# Side-chain requirements of a nanobody against a B30.2/SPRY domain protein

A surface that mixes aromatic rings with charged side chains poses a double problem for a binder. The rings offer nonpolar area to bury, but covering them can also strip water from nearby acids and bases, which then need new partners. The site considered here, on a B30.2/SPRY domain-containing protein from Otomorpha, is such a surface, and the binder is a 120-residue nanobody (VHH).

Target sequence: MQHRTYWSFRGTSLYWHRYEAVHRLSSIPPNSSLRLNLCVSLWSDFCSFTLDPNTVEKYILLSEEGRVATYKRRSQKYPEHPERFEGHPQVLCRERVSGFCYWEVKWSGRIVNVAISYKEVPRKGRTDECGFGRNQQSWKLCCSQQGFSFWHDNSRTDIPIPPGSSSIVGVFVNHRAGRLAFYSVSGDTVTLLHRVKTTFSQPLYPGFWVGDRSSVKICVE

Starting nanobody: QVQLQESGGGLVQPGGSLRLSCAASGSLSSLNIVGWYRQDPGKGRELVALIFIDGYTEYAGSVKGRFTISRDNAKNTVYLEMSSLKPEDTAVYYCNALKFRGSRSVYEFWGQGTQVTVSS

Folding the sequences together gives this model.
Amino acid sequence: MQHRTYWSFRGTSLYWHRYEAVHRLSSIPPNSSLRLNLCVSLWSDFCSFTLDPNTVEKYILLSEEGRVATYKRRSQKYPEHPERFEGHPQVLCRERVSGFCYWEVKWSGRIVNVAISYKEVPRKGRTDECGFGRNQQSWKLCCSQQGFSFWHDNSRTDIPIPPGSSSIVGVFVNHRAGRLAFYSVSGDTVTLLHRVKTTFSQPLYPGFWVGDRSSVKICVE
Amino acid sequence: QVQLQESGGGLVQPGGSLRLSCAASGSLSSLNIVGWYRQDPGKGRELVALIFIDGYTEYAGSVKGRFTISRDNAKNTVYLEMSSLKPEDTAVYYCNALKFRGSRSVYEFWGQGTQVTVSS
Repeated sequence: MQHRTYWSFRGTSLYWHRYEAVHRLSSIPPNSSLRLNLCVSLWSDFCSFTLDPNTVEKYILLSEEGRVATYKRRSQKYPEHPERFEGHPQVLCRERVSGFCYWEVKWSGRIVNVAISYKEVPRKGRTDECGFGRNQQSWKLCCSQQGFSFWHDNSRTDIPIPPGSSSIVGVFVNHRAGRLAFYSVSGDTVTLLHRVKTTFSQPLYPGFWVGDRSSVKICVE
Repeated sequence: QVQLQESGGGLVQPGGSLRLSCAASGSLSSLNIVGWYRQDPGKGRELVALIFIDGYTEYAGSVKGRFTISRDNAKNTVYLEMSSLKPEDTAVYYCNALKFRGSRSVYEFWGQGTQVTVSS
């Protein structure tokens, strides 16, 4: 009779240990079943994300230990930084995505964008090169009270609102396989909004664009 | 919590085919990775096939080209289609699922297993 099991990895207790897990994989032959089992247990390296205060645009307040970004009409007092967005109300996470990652964000208010971007995205200006989803360097799900849309390279795909839609969005990345997907999360129901098959040539970083009267939170639990 | 129930095992001649089913008691759409593992007596569980939440699949080298994993979210069921079966495919086959919650929690579920016997 099956029972709930929170953790069951062979010979290893646990949960997310990003760097130790990667080192173990490097010592195992690619064709072994042990490697495949370790790949499953380790696909989530860098799945614990925090907002990087060096990148945050001046109208975004970071709170809750770098897990919440809130748009404020009053400029925040951040030091000058080469990596700081200026023009778009955007922020990147500090940690990169590699391997397999799934994480959830809760948004509120008028409009937010949930994004994945290469680090090389330009920071200064209001041009398309600097805006998530408006260039080849980035992908986004635009979330608003009117619905969802997916953007990449300034190309827009409108997404029908699923029944029972919530303000929680799931993000899936498999960097090696070139796969990105966005989901609407409502309780235990996870509904696909959009999926992408492509090639990721650089490390990916989660990012957010936060509109007026809007907020986004990276869910921990 | 999610419960997994395998079915479809049995006795088959070499070269034969079987279809295993893994029915999930909760919403299959919330499971990030579902997979099949198999176990010989006295050995650890060996990965056979995985299907990810976005439909991406991976296979062990020993079964690639012979086995196909698929999912039907409407039926809350994951399938393993096994063809060209060999005596070395004889094992107990287990369904496994991983559910991610936030950035810090992974929940793992196992079925009870179903016996596949390929007579030599």

All structures and binding effects described here are predicted by computation, and none is measured. Residues are numbered sequentially along each chain, without an antibody numbering scheme. In each step, a script makes one or more substitutions in the best design so far, called the reference, and the variant is compared with it.

## CDR3 and the target's C-terminal region

Step 1 makes Ser105→Thr in CDR3, and computed binding goes down sharply. Binder Ser105 only grazes the target's terminal residue, Glu221, and the threonine variant cannot be placed reliably on the target. Threonine keeps the hydroxyl but branches at the β-carbon, which may restrict the loop's conformation. The faint original contact does not explain so large a loss. Serine is retained.

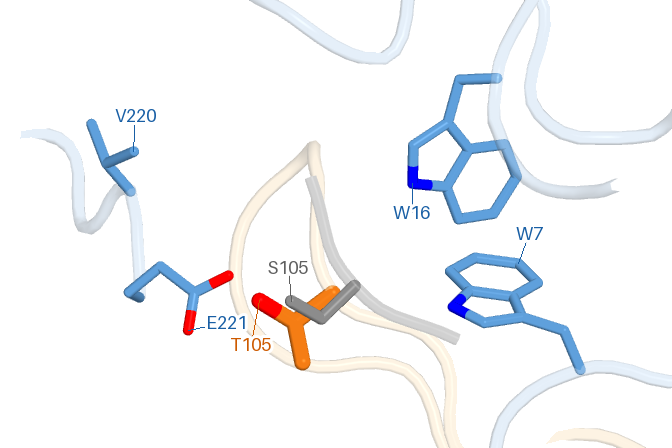
Ser105→Thr, with the variant overlaid on the reference pose, showing the old side chain in gray, the new one in orange and target Trp7, Trp16, Val220 and Glu221 in blue. These views use one predicted model apiece and draw its polar contacts as dashes; a bond that most other predictions lack is treated as absent in the text.

In step 2, Phe100→Gln in CDR3 is predicted to strengthen binding. The binder's phenylalanine rests against target Tyr102, a strand residue. Glutamine keeps that contact and adds a hydrogen bond to the tyrosine's backbone. The nanobody also moves: the backbone of its Gly102 gains a hydrogen bond to target Glu104, while its Ile33 leaves target Phe100. An amide can satisfy a backbone polar group as a phenyl ring cannot, which plausibly contributes to the gain. This variant becomes the reference.

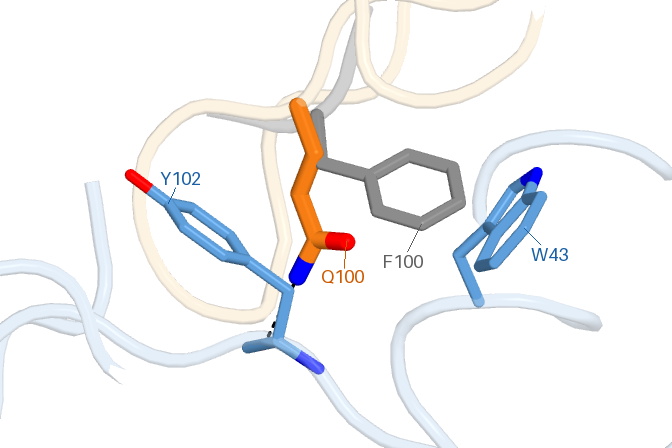
Phe100→Gln beside target Trp43 and Tyr102, with the previous binder overlaid on the new pose.

## CDR2, CDR1 and the aromatic face

Step 3 combines Tyr56→Leu + Ser105→Thr, and predicted affinity is much lower. In the reference, CDR2 Tyr56 lies against target Ala177 and Arg179, while binder Ser105 brushes target Val220 and Glu221. The variant yields no dependable model of the complex. Leucine lacks the flat ring that suits an arginine neighbor, but the threonine was damaging by itself in step 1, so the effect of leucine is unresolved. Neither substitution is kept.

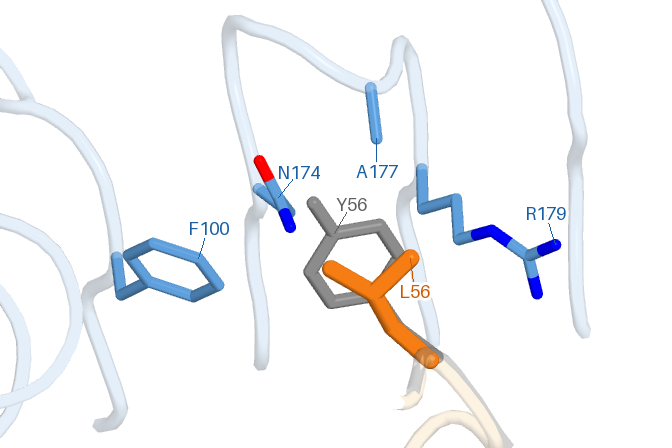
Tyr56→Leu with target Phe100, Asn174, Ala177 and Arg179.

The variant of step 4, Ile53→Trp + Gly102→Ala, is predicted to bind far more weakly. CDR2 Ile53 sits against target Phe172 and Tyr183, and CDR3 Gly102 hydrogen-bonds through its backbone to target Glu104. With both replaced, the nanobody has no well-defined position. An indole may be too large for the space that isoleucine fills, or alanine may disfavor a bend that glycine allows. The step does not separate these possibilities, and the reference stands.

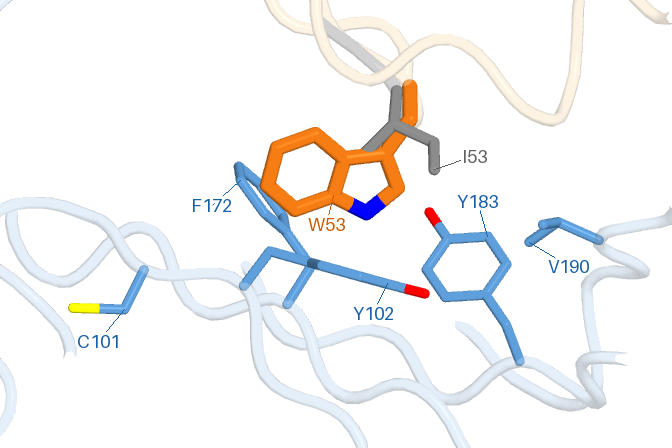
Ile53→Trp, with the variant overlaid on the reference pose, among target Cys101, Tyr102, Phe172, Tyr183 and Val190.

With Asp54→Glu in step 5, computed binding falls steeply. CDR2 Asp54 contacts target Phe172 and Arg179, holding the arginine through both a salt bridge and a backbone hydrogen bond. Glutamate has the same charge, yet no convincing bound arrangement emerges. Its extra methylene probably carries the carboxylate out of position, which suggests that reach matters here as well as charge. Aspartate stays.

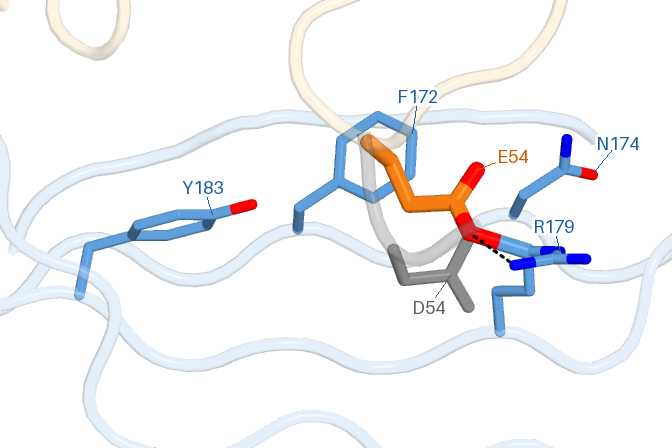
Asp54→Glu with target Phe172, Asn174, Arg179 and Tyr183.

Step 6 introduces Asn32→Ile in CDR1, and predicted affinity is higher. The reference's Asn32 makes only glancing contact with target Tyr102, whereas isoleucine settles against it. The binder readjusts, and its Arg101 gives up a hydrogen bond to the backbone of target Gly187. Covering an aromatic ring with hydrocarbon, without the cost of desolvating an amide, appears to outweigh that loss. Ile32 is carried forward along with Gln100.

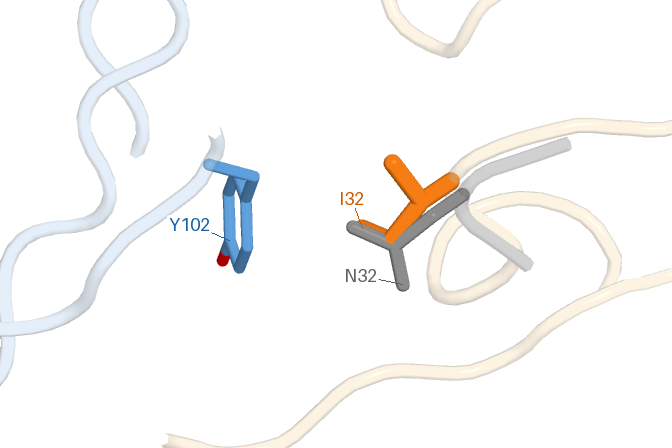
Asn32→Ile next to target Tyr102.

In step 7, Phe52→Gly + Tyr56→Asn is predicted to weaken binding greatly. Binder Phe52 lies against target Phe100 and Phe172, and binder Tyr56 covers target Ala177 and Arg179. Without these CDR2 rings, the complex cannot be modelled with confidence. Lost nonpolar surface is a likely cause, and glycine may also loosen the loop, but the share of each substitution is unknown. Both are discarded.

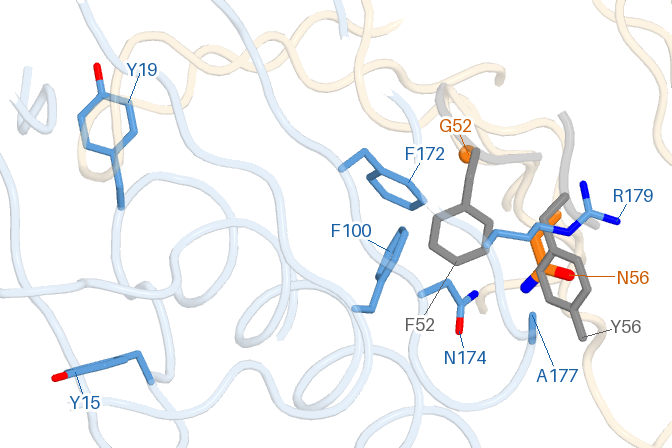
Phe52→Gly + Tyr56→Asn with target residues including Phe100, Phe172, Ala177 and Arg179.

## CDR3 between the helix and the C-terminus

Step 8 makes Gln100→Phe + Ser105→Arg, and the variant is predicted to bind more tightly. In the current reference, binder Gln100 only skims target Trp43 and Tyr102, without the hydrogen bond seen in step 2. The restored phenylalanine lies along target Tyr102, Trp103 and Glu104. At binder position 105, a marginal serine contact gives way to an arginine that rests on target Glu221 and forms a salt bridge with it. As the nanobody resettles, its Ile53 reaches target Tyr102 and its Asp54 loses the backbone hydrogen bond to target Arg179.

Both new side chains make fuller contact, so neither can be given the credit alone, and the result does not show that phenylalanine is generally preferable to glutamine. The pair joins Ile32 in the new reference.

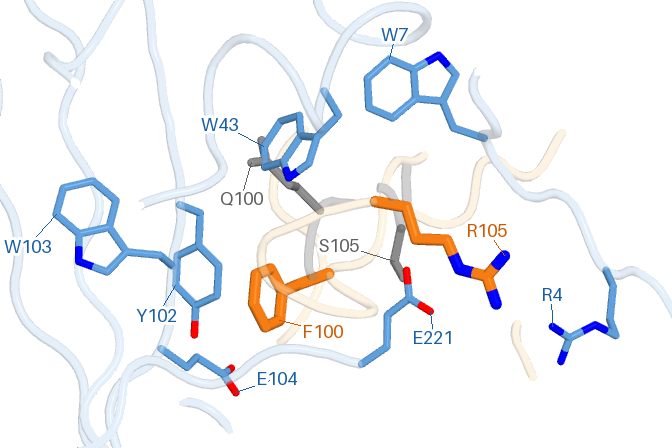
Gln100→Phe + Ser105→Arg with target residues including Trp43, Tyr102, Trp103, Glu104 and Glu221.

After Glu108→Asn in step 9, computed binding goes down. CDR3 Glu108 has no persistent partner on the target, while asparagine meets the target's helical Val40. The accompanying movement breaks the main-chain hydrogen bond between binder Ser103 and target Cys219, and binder Arg105 loses its packing against target Glu221. The new contact seems a poor exchange for this hold on the C-terminal segment, and Glu108 is retained.

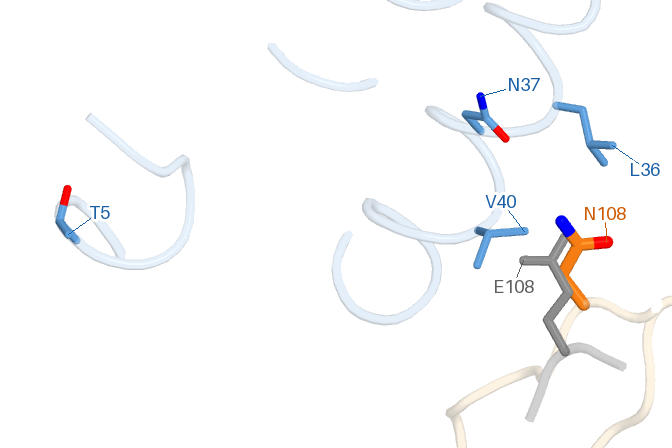
Glu108→Asn with target Thr5, Leu36, Asn37 and Val40.

Step 10 tests Val106→Tyr, which is predicted to bind much worse. CDR3 Val106 leans on target Trp43, in a helix. Tyrosine touches both Trp43 and the adjacent Ser44. In the altered orientation, binder Leu98 also meets target Trp43, and binder Arg104 contacts and hydrogen-bonds to target Ser48. These gains do not account for the outcome, although the larger ring may force a less favorable overall fit. A longer list of contacts need not mean higher predicted affinity, and valine stays.

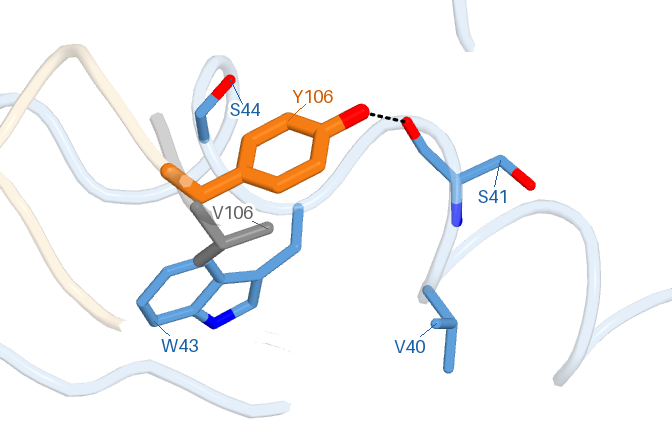
Val106→Tyr with target Val40, Ser41, Trp43 and Ser44.

For Arg105→Tyr in step 11, predicted affinity is lower. Tyrosine still lies against target Glu221 and also reaches target Val40, and a change in seating brings binder Tyr107 onto target Leu36. The salt bridge, however, is gone. Because this substitution is made alone, it supports the inference that arginine contributes through its charge, which extra packing does not replace. The reference keeps Arg105.

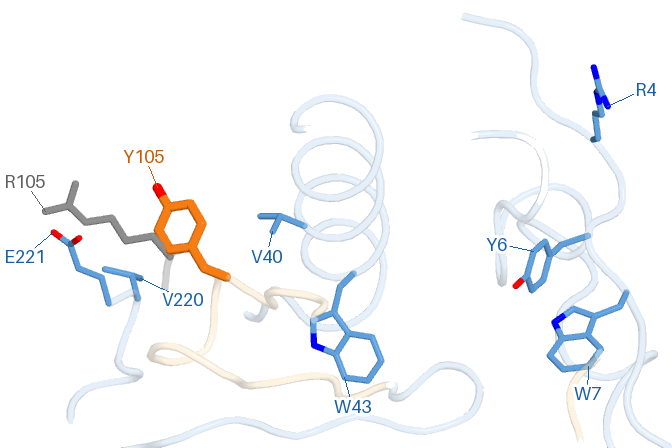
Arg105→Tyr with target residues including Val40, Trp43, Val220 and Glu221.

Step 12 pairs Gly102→Val + Arg105→Phe, and computed binding drops by a large margin. Binder Gly102 lightly touches target Trp43 and the segment from Cys219 to Glu221, and valine presses more closely on that segment. Phenylalanine forms no salt bridge and hardly reaches target Arg4 and Glu221. The repositioned nanobody regains the backbone hydrogen bond from its Asp54 to target Arg179, and its Phe100 meets target Trp43. However, binder Ser27 leaves target Asp188, and binder Ile53 leaves target Tyr102. Lost charge pairing and added bulk in the loop may both contribute, and neither substitution is adopted.

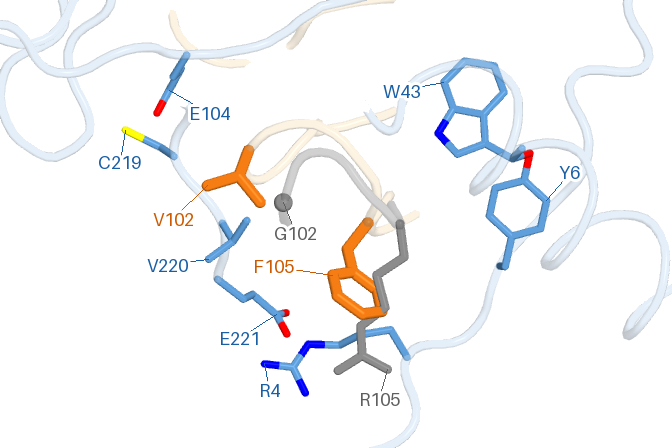
Gly102→Val + Arg105→Phe with target residues including Arg4, Trp43, Cys219, Val220 and Glu221.

In step 13, Gly102→Gln alone is predicted to weaken binding. Glutamine rests against target Cys219, but the binder is displaced, and its neighboring Ser103 loses both its main-chain and side-chain hydrogen bonds to the Cys219 backbone. Glycine probably lets the loop approach closely enough for this pairing. That reading also fits the alanine and valine variants, though each carries a second substitution. Glycine remains.

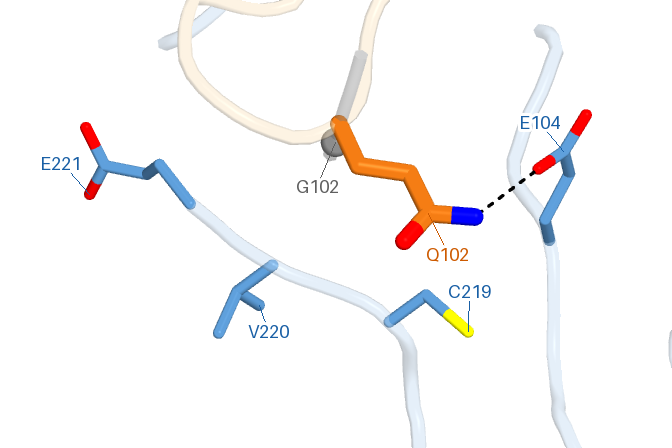
Gly102→Gln with target Glu104, Cys219, Val220 and Glu221.

## The center of CDR2 and the base of CDR3

Step 14 makes Ile53→Asn, and the nanobody is predicted to bind far more weakly. Binder Ile53 nestles among target Tyr102, Phe172 and Tyr183, with its backbone hydrogen-bonded to Tyr183. Asparagine retains only the packing against Tyr183. The interface rearranges so that binder Arg101 pairs with target Asp188 and the backbone of binder Gly102 bonds to target Glu104, while CDR1 Ser27 and Ser30 lose their hold on Asp188. A polar amide is probably ill suited to this aromatic cluster, even at a size close to that of isoleucine. The reference is unchanged.

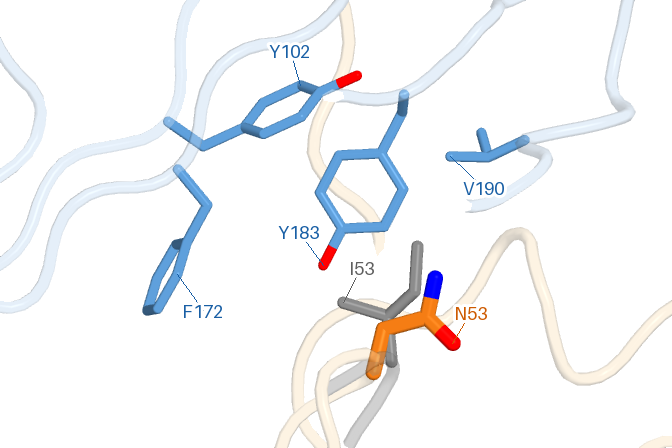
Ile53→Asn among target Tyr102, Phe172, Tyr183 and Val190.

With Phe109→Pro in step 15, predicted affinity is much lower. Neither residue, at the base of CDR3, makes lasting contact with the target, yet the binding orientation changes. Binder Glu58 meets target Leu36, and binder Arg101 lies against target Glu104 in a salt bridge, while binder Ser27 and Ser30 lose their hydrogen bonds to target Asp188. The effect is presumably indirect: proline constrains the backbone and removes a ring that may support the loop from within the nanobody. Phe109 is kept.

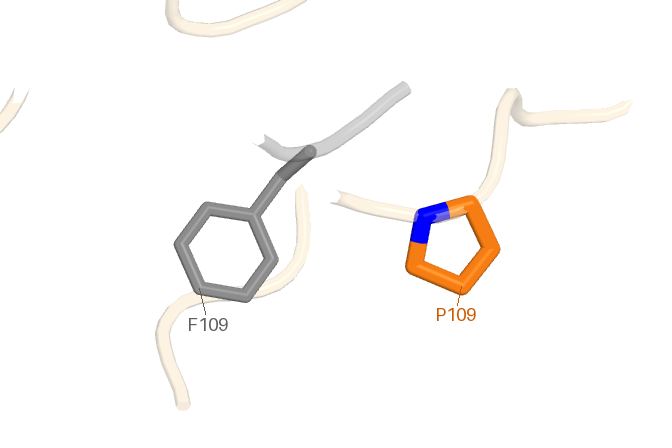
Phe109→Pro, with the previous binder overlaid on the new pose and no target residue near enough to be drawn.

## The interface as a whole

The best design is the one from step 8, and it is predicted to bind far better than the starting nanobody. Because position 100 returns to phenylalanine, it differs from the start only by Asn32→Ile + Ser105→Arg. Its interface is modelled with confidence.

Final nanobody: QVQLQESGGGLVQPGGSLRLSCAASGSLSSLIIVGWYRQDPGKGRELVALIFIDGYTEYAGSVKGRFTISRDNAKNTVYLEMSSLKPEDTAVYYCNALKFRGSRRVYEFWGQGTQVTVSS

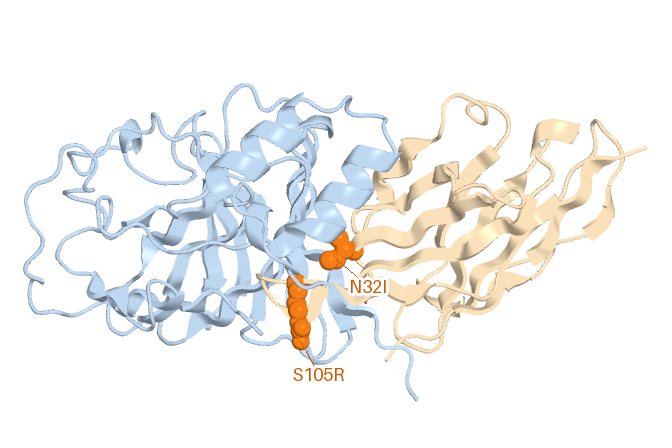
The final complex, with the target in pale blue, the binder in pale orange and the side chains from Asn32→Ile + Ser105→Arg as orange spheres.

The predictions favor a binder that covers the target's aromatic face, formed by Phe100, Tyr102, Phe172 and Tyr183, with well-fitted nonpolar side chains. Binder Ile32, Ile33, Phe52 and Ile53 do this, and single substitutions support isoleucine over asparagine at both 32 and 53. Binder position 100 lies against target Tyr102 and accepts glutamine or phenylalanine, depending on context. Beside target Trp43, a compact valine at binder position 106 is preferred to tyrosine.

Around this center, the models favor accurately placed polar partners: a short acid at binder position 54 for target Arg179, and arginine at 105 for target Glu221. Glycine at binder position 102 appears to let Ser103 bond to the backbone of target Cys219. The final model also has binder Tyr56 against target Arg179, binder Ser29 at target Val190, and binder Ser27, Ser30 and Lys99 around target Asp188, although no step tests these individually.

The predictions argue against lengthening binder Asp54, making position 53 polar, removing both CDR2 rings, adding a side chain at 102, and placing threonine or an aromatic residue at 105. They also disfavor asparagine at 108 and proline at 109, where the original residues make no lasting contact with the target but may help position the loops that do.